# Reading an interface, one mutation at a time: a minibinder for a GNAT acetyltransferase

The target is a GNAT family acetyltransferase from Enterococcaceae, a family of enzymes that move acetyl groups from acetyl-CoA onto other molecules. The binder is a 63-residue minibinder. No assay stands behind any of this: the structures are computed, and every effect on binding is a model's prediction.

Target sequence: MYTLHTNDTLSLVYKDALDIRKQVFIIEQQVPSEREIDTDEKQAVHFVLYNEQQIPVATVRLLASNDNTMKVQRMAVIKDARRKGYGKILIREIESYVKETKYQKISLGAQVSACDFYRHLGYQEKGDFFWDAGIKHITMTKFIY

Starting design: MVERIKVSKEEFREVLEKAERLVRELAAKTGKDASLSVEKGENGLPRLKVRFGDIIIIYEVEQ

In silico complex, binder last:
Amino acid sequence: MYTLHTNDTLSLVYKDALDIRKQVFIIEQQVPSEREIDTDEKQAVHFVLYNEQQIPVATVRLLASNDNTMKVQRMAVIKDARRKGYGKILIREIESYVKETKYQKISLGAQVSACDFYRHLGYQEKGDFFWDAGIKHITMTKFIY
Amino acid sequence: MVERIKVSKEEFREVLEKAERLVRELAAKTGKDASLSVEKGENGLPRLKVRFGDIIIIYEVEQ
């Protein structure tokens, strides 16, 4: 089991990230494709987790938000690979990545149902609840020292 | 260990694609993580930074 990441949108790693996002967001969750694939693709770092059969099973992207913070976006695990700790593996990998950069904080918009997952990983709620696509969210952050 | 390799502008895309295929194979065989990053070099031309474990290879465009 290993992770690959890249900022090159012409790469096979990026194609694997998009395939996972299409399965989870476009097909399963019915997100319109023009909303799922946006203008930030080339500015983000895309991570893909591969299993022992070399199958891409999970993805996430990081995007710089300001001089101090990177945003976690597009976290997705394919349906057959859920509840195997793969989301945790990816969050740990992006934390290691950010630790080697100038950025000091990770931020994400968590569905309220996912808050316990991120809290166990050391993230804290910040600010007010907000609604996105009819689902209640809260911003969660973690400082990376 | 860091190694620097000079490449032509015409070869850069091909070198990037070959490097990706290699690190995908090595990562699969070893279970080690890898990355490929396109950066702006000191001369303003692109460079490719490949990381695999403790090994870093930088391909710099030369012209």

The starting design sits on the target with two main elements. Its first helix runs over the target's Asp8 to Asp16 stretch. Arg13 pairs with the target's Asp8, Glu20 hydrogen-bonds to the backbone of Leu12 and Val13, and Arg24 forms a salt bridge with Asp16. Further along, Ala27 and Ala28 rest on Tyr2. The binder's second strand, Ala34 to Val38, lines up with the target's edge strand around Thr3 to Thr6 through backbone hydrogen bonds. Between helix and strand is a loop holding Gly31 and Asp33, and on the third strand Arg51 reaches the target's Glu100.

Each variant below is compared with the best design so far. A variant predicted to bind better takes over that role; otherwise its mutations are dropped.

## G31D

Gly31 sits in the loop between the binder's first helix and second strand, making only slight contact with the target's Met1 and Tyr2. The mutation gives it a short, negatively charged side chain.

Is G31D an upgrade?

Prediction: No, a large downgrade. The model no longer places the binder on the target with confidence, so there are no new contacts to interpret. Glycine is the most flexible residue, and the loop may depend on that, but the contacts can't confirm it.

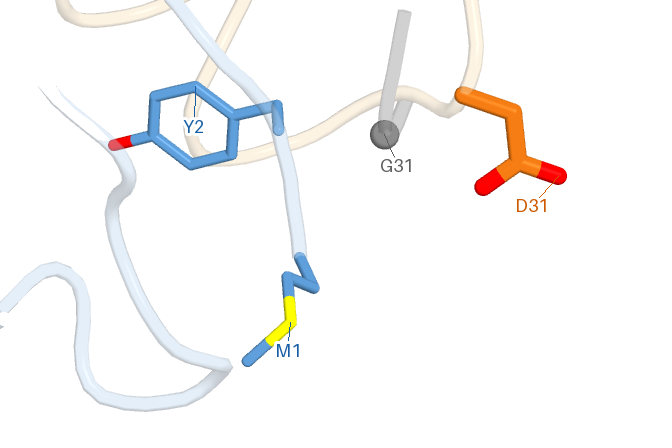
G31D in close-up, with the old side chain in gray, the new one in orange and the target's Met1 and Tyr2 in blue, laid onto the earlier design's pose. In every panel, a dashed line is a polar contact in that particular model; only those that persist from model to model count as bonds in the text.

## R24Q

Arg24 is on the helix. It packs against the target's Leu4 and Leu12, forms a salt bridge with Asp16 and hydrogen-bonds to Tyr50. Glutamine is also polar, but shorter and uncharged.

Judge the R24Q variant: does binding to the target drop?

Prediction: Yes, it drops, and by a lot. The modelled complex loses its dependable placement. A likely reason is charge: glutamine can still hydrogen-bond, but it can't form a salt bridge with Asp16.

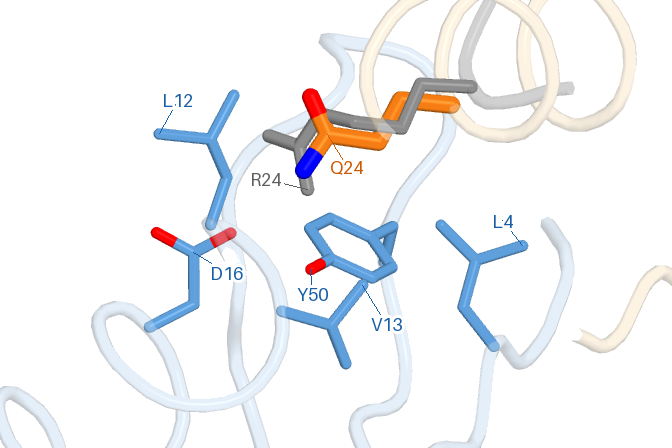
R24Q laid onto the earlier design's pose, near the target's Leu4, Leu12, Val13, Asp16 and Tyr50.

## D33S

Asp33 is in the loop just before the second strand. It hydrogen-bonds to both the backbone and the side chain of the target's Thr3 and packs against that residue. It also lies close to Glu93, which carries the same negative charge. Serine is smaller and neutral.

Is the D33S variant a stronger or weaker binder than the best design so far?

Prediction: Stronger, by a large margin. Ser33 keeps the hydrogen bond to Thr3's backbone and the packing, and gives up the bond to Thr3's side chain. The gain probably comes from removing a negative charge that sat near Glu93. Ser33 is carried forward.

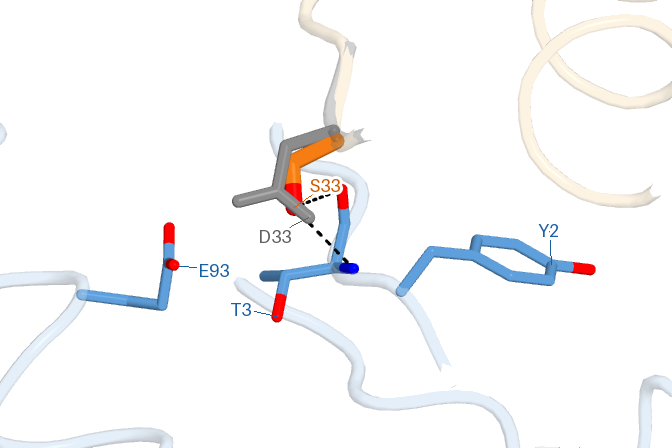
D33S in close-up, with the target's Tyr2, Thr3 and Glu93.

## E20M and L36K

This variant changes two elements at once. On the helix, Glu20 packs on the target's Ser11 and Leu12 and hydrogen-bonds to the backbone of Leu12 and Val13. On the second strand, Leu36 makes backbone hydrogen bonds with His5 and Thr6. Methionine replaces the first, lysine the second.

Is binding to the target enhanced by the E20M and L36K variant?

Prediction: No, greatly diminished. The model finds no trustworthy placement for the complex. Methionine's side chain can't replace glutamate's hydrogen bonds to the target backbone, which may be part of the cause, but the two mutations came together and their shares can't be separated.

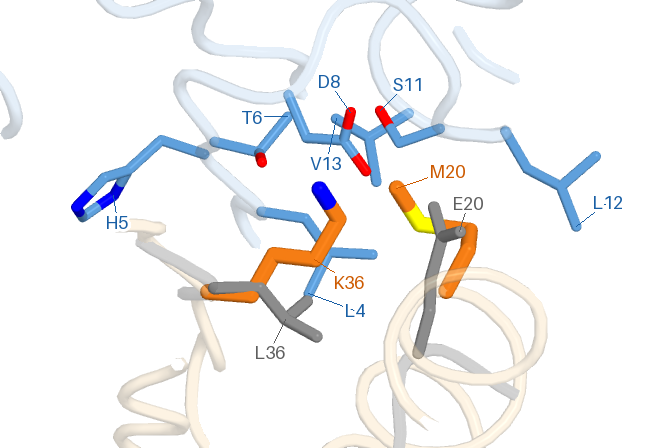
E20M and L36K laid onto the earlier design's pose, with the target's Leu4, His5, Thr6, Asp8, Ser11, Leu12 and Val13.

## E20D

Here Glu20 changes alone, starting from the same contacts with Ser11, Leu12 and Val13. Aspartate keeps the negative charge on a side chain one carbon shorter.

How does the E20D variant stack up against the best design so far on binding?

Prediction: Far behind it. Asp20 still packs on Leu12 and hydrogen-bonds to its backbone, but the contacts with Ser11 and Val13 are gone. Elsewhere, the binder's Val38 picks up packing on Asp8. The shorter reach is the likely problem: the charge is unchanged, yet part of the grip is missing.

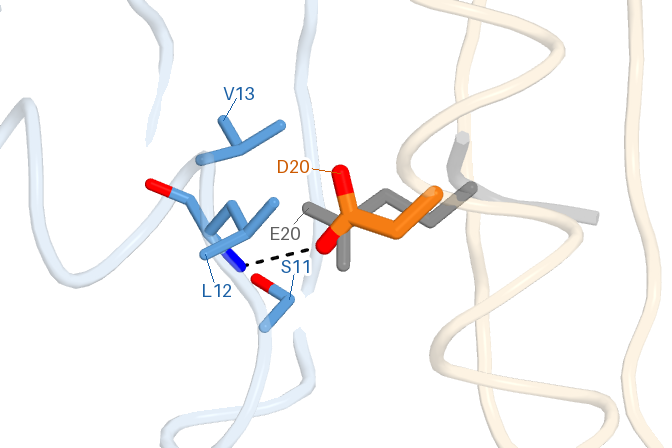
E20D in close-up, beside the target's Ser11, Leu12 and Val13.

## S35L and L36Y

These neighbors sit on the second strand. Ser35 packs on the target's His5, while Leu36 is held to His5 and Thr6 by backbone hydrogen bonds. Both mutations bring in larger side chains.

Does the S35L and L36Y variant weaken or strengthen the association of the binder with the target?

Prediction: It weakens it, severely. The complex has no reliable modelled placement. The added bulk may fit poorly along this strand, though this variant alone can't say which of the two positions matters more.

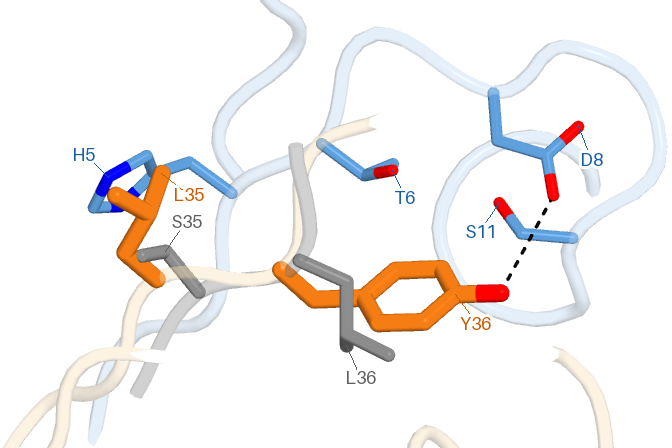
S35L and L36Y laid onto the earlier design's pose, with the target's His5, Thr6, Asp8 and Ser11.

## E20Y and V38H

Glu20 is again the residue gripping Ser11, Leu12 and Val13 from the helix. Val38, at the far end of the paired strand, makes a backbone hydrogen bond to the target's Asn7. Tyrosine and histidine take their places.

Is the E20Y and V38H pair an upgrade?

Prediction: No, a large downgrade. Tyr20 packs on Leu12 and Val13 and hydrogen-bonds to Asp16, and His38 keeps the Asn7 bond while adding packing on Asp8. Glu17, Val23 and Arg24 gain contacts too. Against that, Glu20's bonds to the target backbone are lost, as are Arg13's contacts with Asp8 and Leu10 and Leu16's with Asp8. Those losses may outweigh the gains, but the result belongs to the pair.

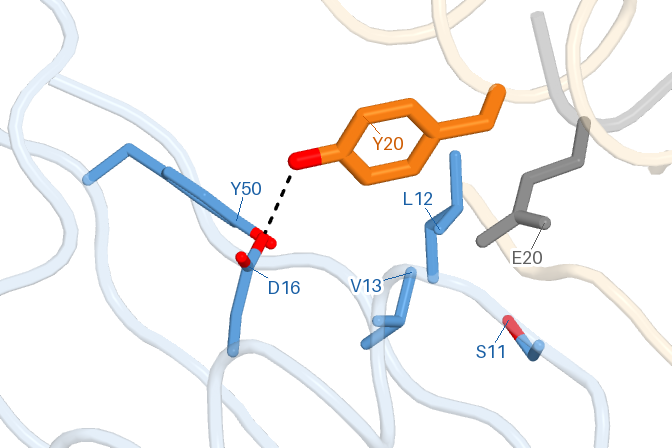
E20Y in close-up, with the target's Ser11, Leu12, Val13, Asp16 and Tyr50.

## L36Y

Leu36 now changes by itself. Its listed contacts are all made by its backbone, with His5 and Thr6. Tyrosine is larger and aromatic, with a polar hydroxyl group.

Judge the L36Y variant: does binding to the target drop?

Prediction: Yes, it drops sharply. The backbone bonds survive, Tyr36 adds packing on Thr6, and Ser33 and Ser35 gain hydrogen bonds to Glu93 and His5. Meanwhile the helix loses Arg13's hold on Asp8 and Leu10, and Leu16's on Asp8. The bulkier side chain may disturb how helix and strand sit together. L36Y alone is enough for a large predicted loss, which leaves S35L's share in the earlier pair unknown.

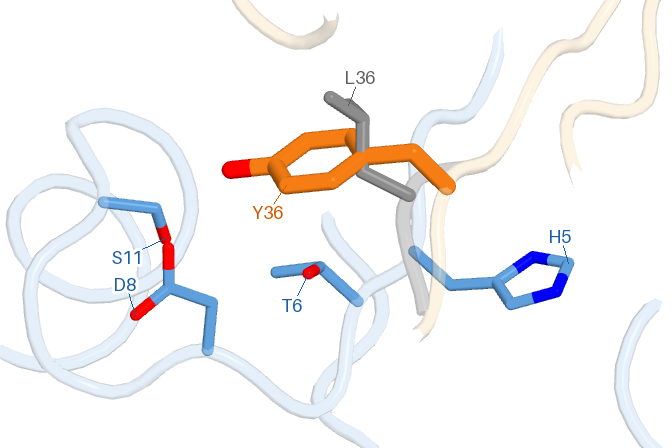
L36Y in close-up, with the target's His5, Thr6, Asp8 and Ser11.

## A28R

Ala28, near the end of the helix, packs its small side chain on the target's Tyr2 and Gln54. Arginine is long and positively charged.

Is the A28R variant a stronger or weaker binder than the best design so far?

Prediction: Weaker, by a wide margin. The model can't settle the binder on its site. Size is the likeliest reason: alanine suits a close approach to Tyr2 and Gln54, and arginine needs far more room.

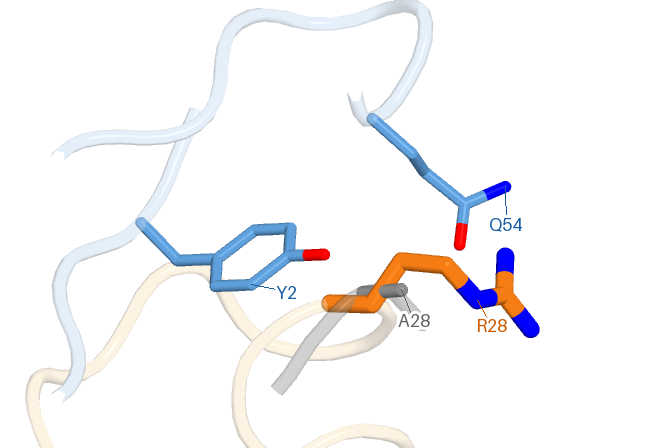
A28R laid onto the earlier design's pose, beside the target's Tyr2 and Gln54.

## L16K and K49R

Leu16 is on the helix, where its greasy side chain packs on the target's Asp8. Lys49, on the third strand, has no steady contact with the target. The first mutation adds a positive charge; the second exchanges one positive residue for another.

Is binding to the target enhanced by the L16K and K49R variant?

Prediction: Yes, enhanced. Lys16 forms a salt bridge with Asp8, and Val38 packs there as well, while Arg13 lets go of Asp8 and Leu10. Arg49 still touches nothing steadily. A positive residue is a more natural partner for Asp8 than leucine, which may explain the gain, though the mutations were not tested apart. Lys16 and Arg49 are both carried forward.

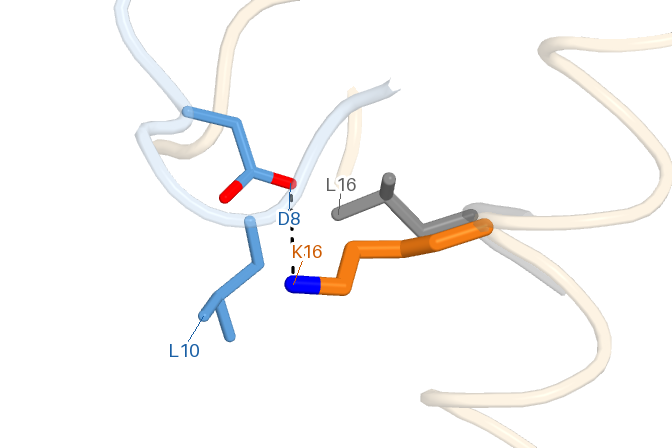
L16K in close-up, with the target's Asp8 and Leu10.

## R24I

Arg24 still has its packing on Leu4 and Leu12, its salt bridge with Asp16 and its hydrogen bond to Tyr50. Isoleucine offers only a greasy surface.

How does the R24I variant stack up against the best design so far on binding?

Prediction: Behind it, plainly. Ile24 keeps the packing on Leu12 and nothing else. As with glutamine, the charge that answers Asp16 is missing, and that is the probable cost.

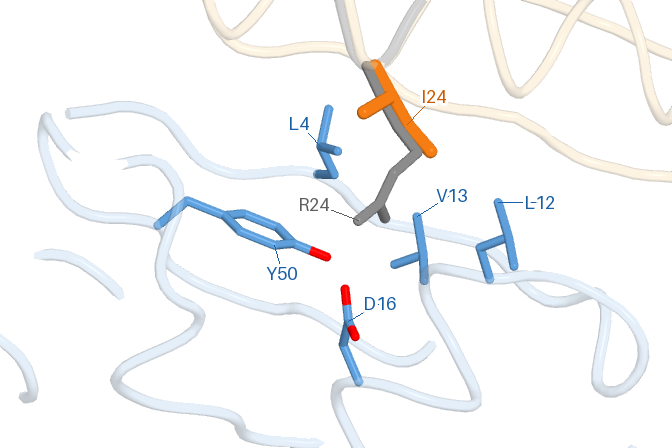
R24I in close-up, with the target's Leu4, Leu12, Val13, Asp16 and Tyr50.

## R51E

Arg51, on the third strand, carries a charge opposite to that of the target's Glu100, but in the best design so far it makes only fleeting contact with it. Glutamate reverses the charge.

Does the R51E variant weaken or strengthen the association of the binder with the target?

Prediction: It does neither to any clear degree. Glu51 has no steady contact with the target. Arg51's hold was already loose, so there was probably little to lose.

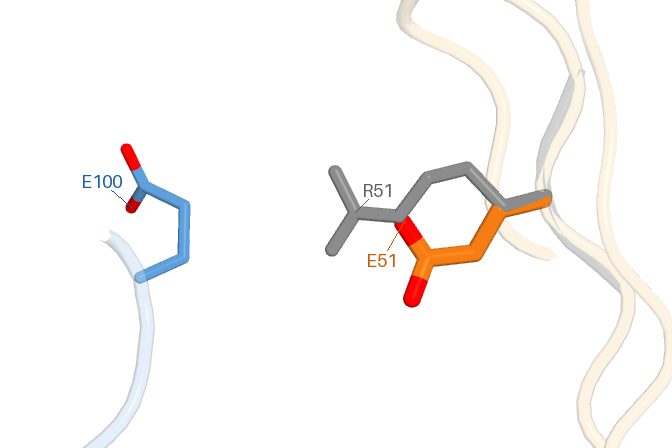
R51E in close-up, near the target's Glu100.

## K16A

Lys16 holds its salt bridge with the target's Asp8 from the helix. Alanine removes both the charge and the reach.

Is K16A an upgrade?

Prediction: No, more of a sidegrade. Ala16 touches nothing steadily, but Arg13 regains its salt bridge with Asp8 and its packing on Leu10, while Arg24's packing moves from Leu12 to Tyr50. Arg13 probably covers for the missing lysine, so Asp8 still has a positive partner.

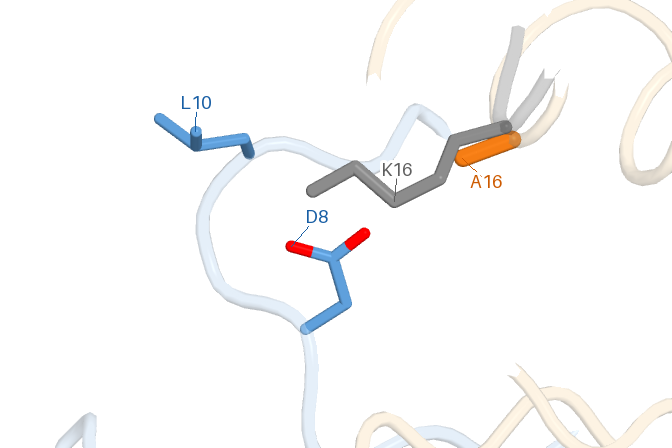
K16A in close-up, with the target's Asp8 and Leu10.

## K32R

Lys32 is in the loop, grazing the target's Tyr2. Arginine keeps the positive charge.

Judge the K32R variant: does binding to the target drop?

Prediction: No, it holds about steady. Arg32 grazes Tyr2 just as lysine did. With the same charge and so little contact, a flat result is unsurprising.

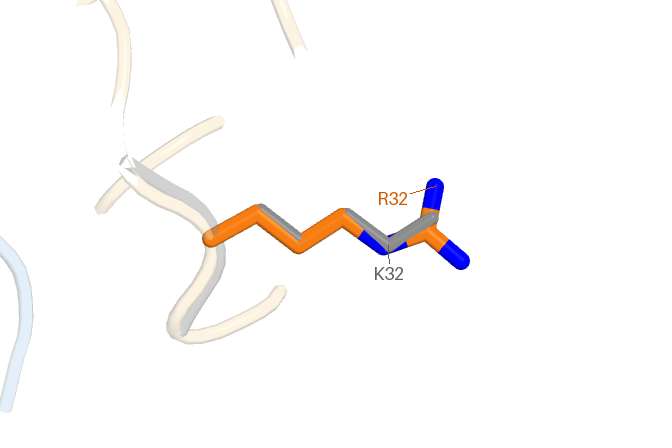
K32R in close-up, with no target residue near enough to be drawn.

## S35Q

Ser35 packs on the target's His5 from the second strand. Glutamine is also polar and neutral, but longer.

Is the S35Q variant a stronger or weaker binder than the best design so far?

Prediction: Weaker. Gln35 still packs on His5, and the only other listed change is Arg24's packing, which moves from Leu12 to Tyr50. Those contacts don't really explain the loss; the extra length may simply fit less well.

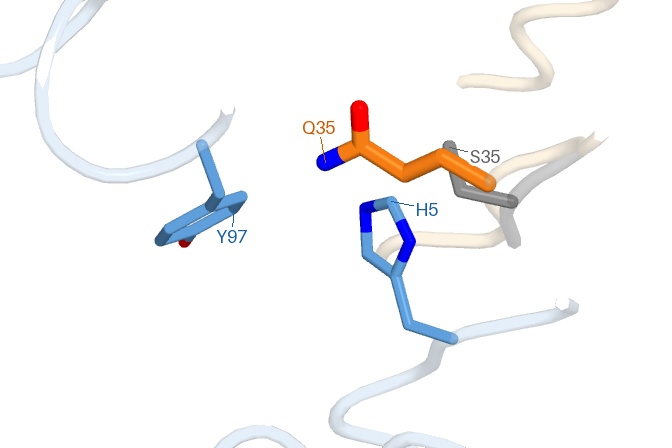
S35Q in close-up, with the target's His5 and Tyr97.

## A28M and S33R

Ala28 packs on Tyr2 and Gln54 from the helix. Ser33, in the loop, hydrogen-bonds to Thr3's backbone and packs on Thr3. Methionine and arginine are both much larger.

Is binding to the target enhanced by the A28M and S33R variant?

Prediction: No, diminished. Met28 keeps the contacts with Tyr2 and Gln54. Arg33 gains a salt bridge with Glu93 but loses its hold on Thr3, and Arg24's packing again moves from Leu12 to Tyr50. The new salt bridge may not repay the lost Thr3 contacts, though methionine could share the blame.

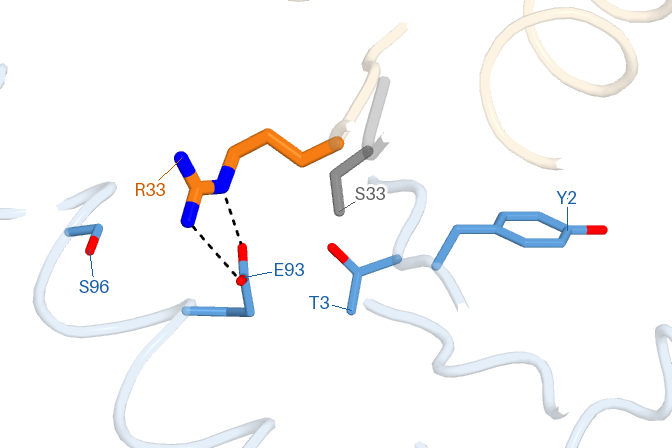
S33R in close-up, with the target's Tyr2, Thr3, Glu93 and Ser96.

## R24Y and G31Y

Arg24 is the helix residue paired with Asp16, and Gly31 the loop residue lightly touching Met1 and Tyr2. Both become tyrosine, large and aromatic.

How does the R24Y and G31Y variant stack up against the best design so far on binding?

Prediction: Behind it, despite a richer set of contacts. Tyr24 packs on Leu4, Leu12, Val13 and Tyr50 and hydrogen-bonds to Asp16. Tyr31 packs on Tyr2 and Glu52 and hydrogen-bonds to Glu52's backbone and to Gln54. Among the losses are Glu20's bond to Val13's backbone and Ala28's packing on Tyr2. Tyrosine can't give Asp16 a positive partner, which may count for more than added surface, but the two changes can't be told apart.

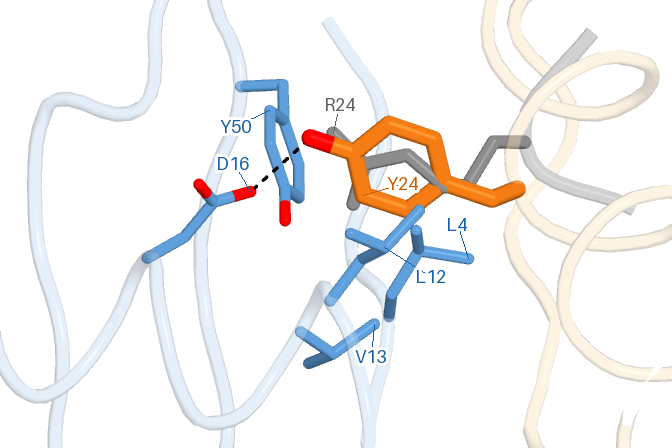
R24Y in close-up, with the target's Leu4, Leu12, Val13, Asp16 and Tyr50.

## S37L

Ser37 is on the second strand, and its small polar side chain only grazes the target's Asn7. Leucine is larger and greasy.

Does the S37L variant weaken or strengthen the association of the binder with the target?

Prediction: It strengthens it. Leu37 packs on Thr6, Asn7 and Val45, while Val38 loses its packing on Asp8. Burying a greasy side chain against Val45 is the likely source of the gain. Leu37 is carried forward.

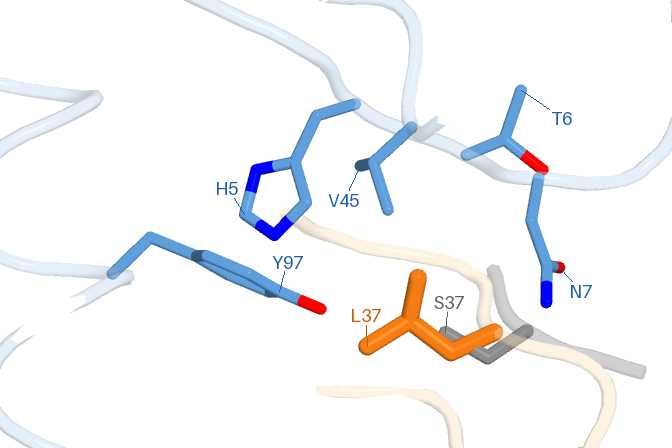
S37L in close-up, with the target's His5, Thr6, Asn7, Val45 and Tyr97.

## The final design

The S37L variant is the best overall. It carries D33S, L16K, K49R and S37L, and it is predicted to bind far better than the starting design, with a confidently modelled interface.

Final design: MVERIKVSKEEFREVKEKAERLVRELAAKTGKSASLLVEKGENGLPRLRVRFGDIIIIYEVEQ

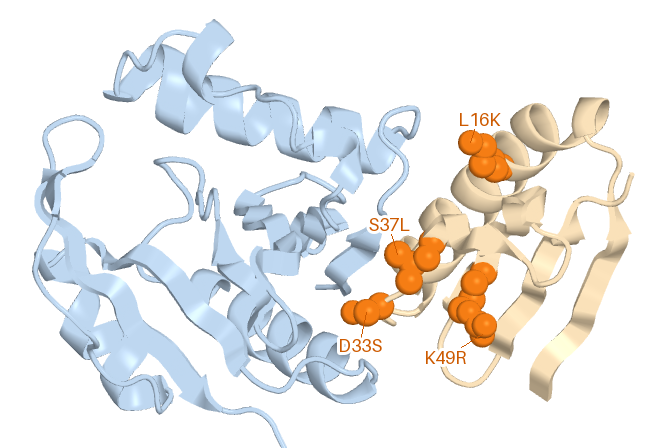
The whole final complex, with the target in pale blue, the binder in pale orange and the side chains that differ from the start as orange spheres.

## What this target wants from a binder

On the helix, the predictions favor glutamate at position 20, long enough to hold the backbone of Leu12 and Val13; shortening it to aspartate was costly on its own. They favor arginine at 24, where a positive charge meets Asp16. Glutamine and isoleucine each did worse there, as did tyrosine, though it came with a second mutation. Asp8 seems to want a positive partner, but either Lys16 or Arg13 can apparently serve.

Where the helix end nears Tyr2 and Gln54, small looks best. Arginine at 28 was heavily penalized, and methionine lost ground alongside another change. Gly31 is best left alone: aspartate was harmful there, and tyrosine came with a loss in a pair.

At 33, a small, neutral side chain that holds Thr3 is favored. Avoid a negative charge near Glu93, and don't count on a positive one to do better. Along the paired strand, keep Ser35 small and Leu36 as it is, and put a greasy side chain at 37, where Thr6, Asn7 and Val45 can receive it. Positions 32 and 51 look tolerant in the single changes tried, so they offer little to gain.

The broader lesson is that more contacts don't guarantee a better prediction. What the predictions favor here is matched charge, side chains that fit the space, and an undisturbed strand pairing.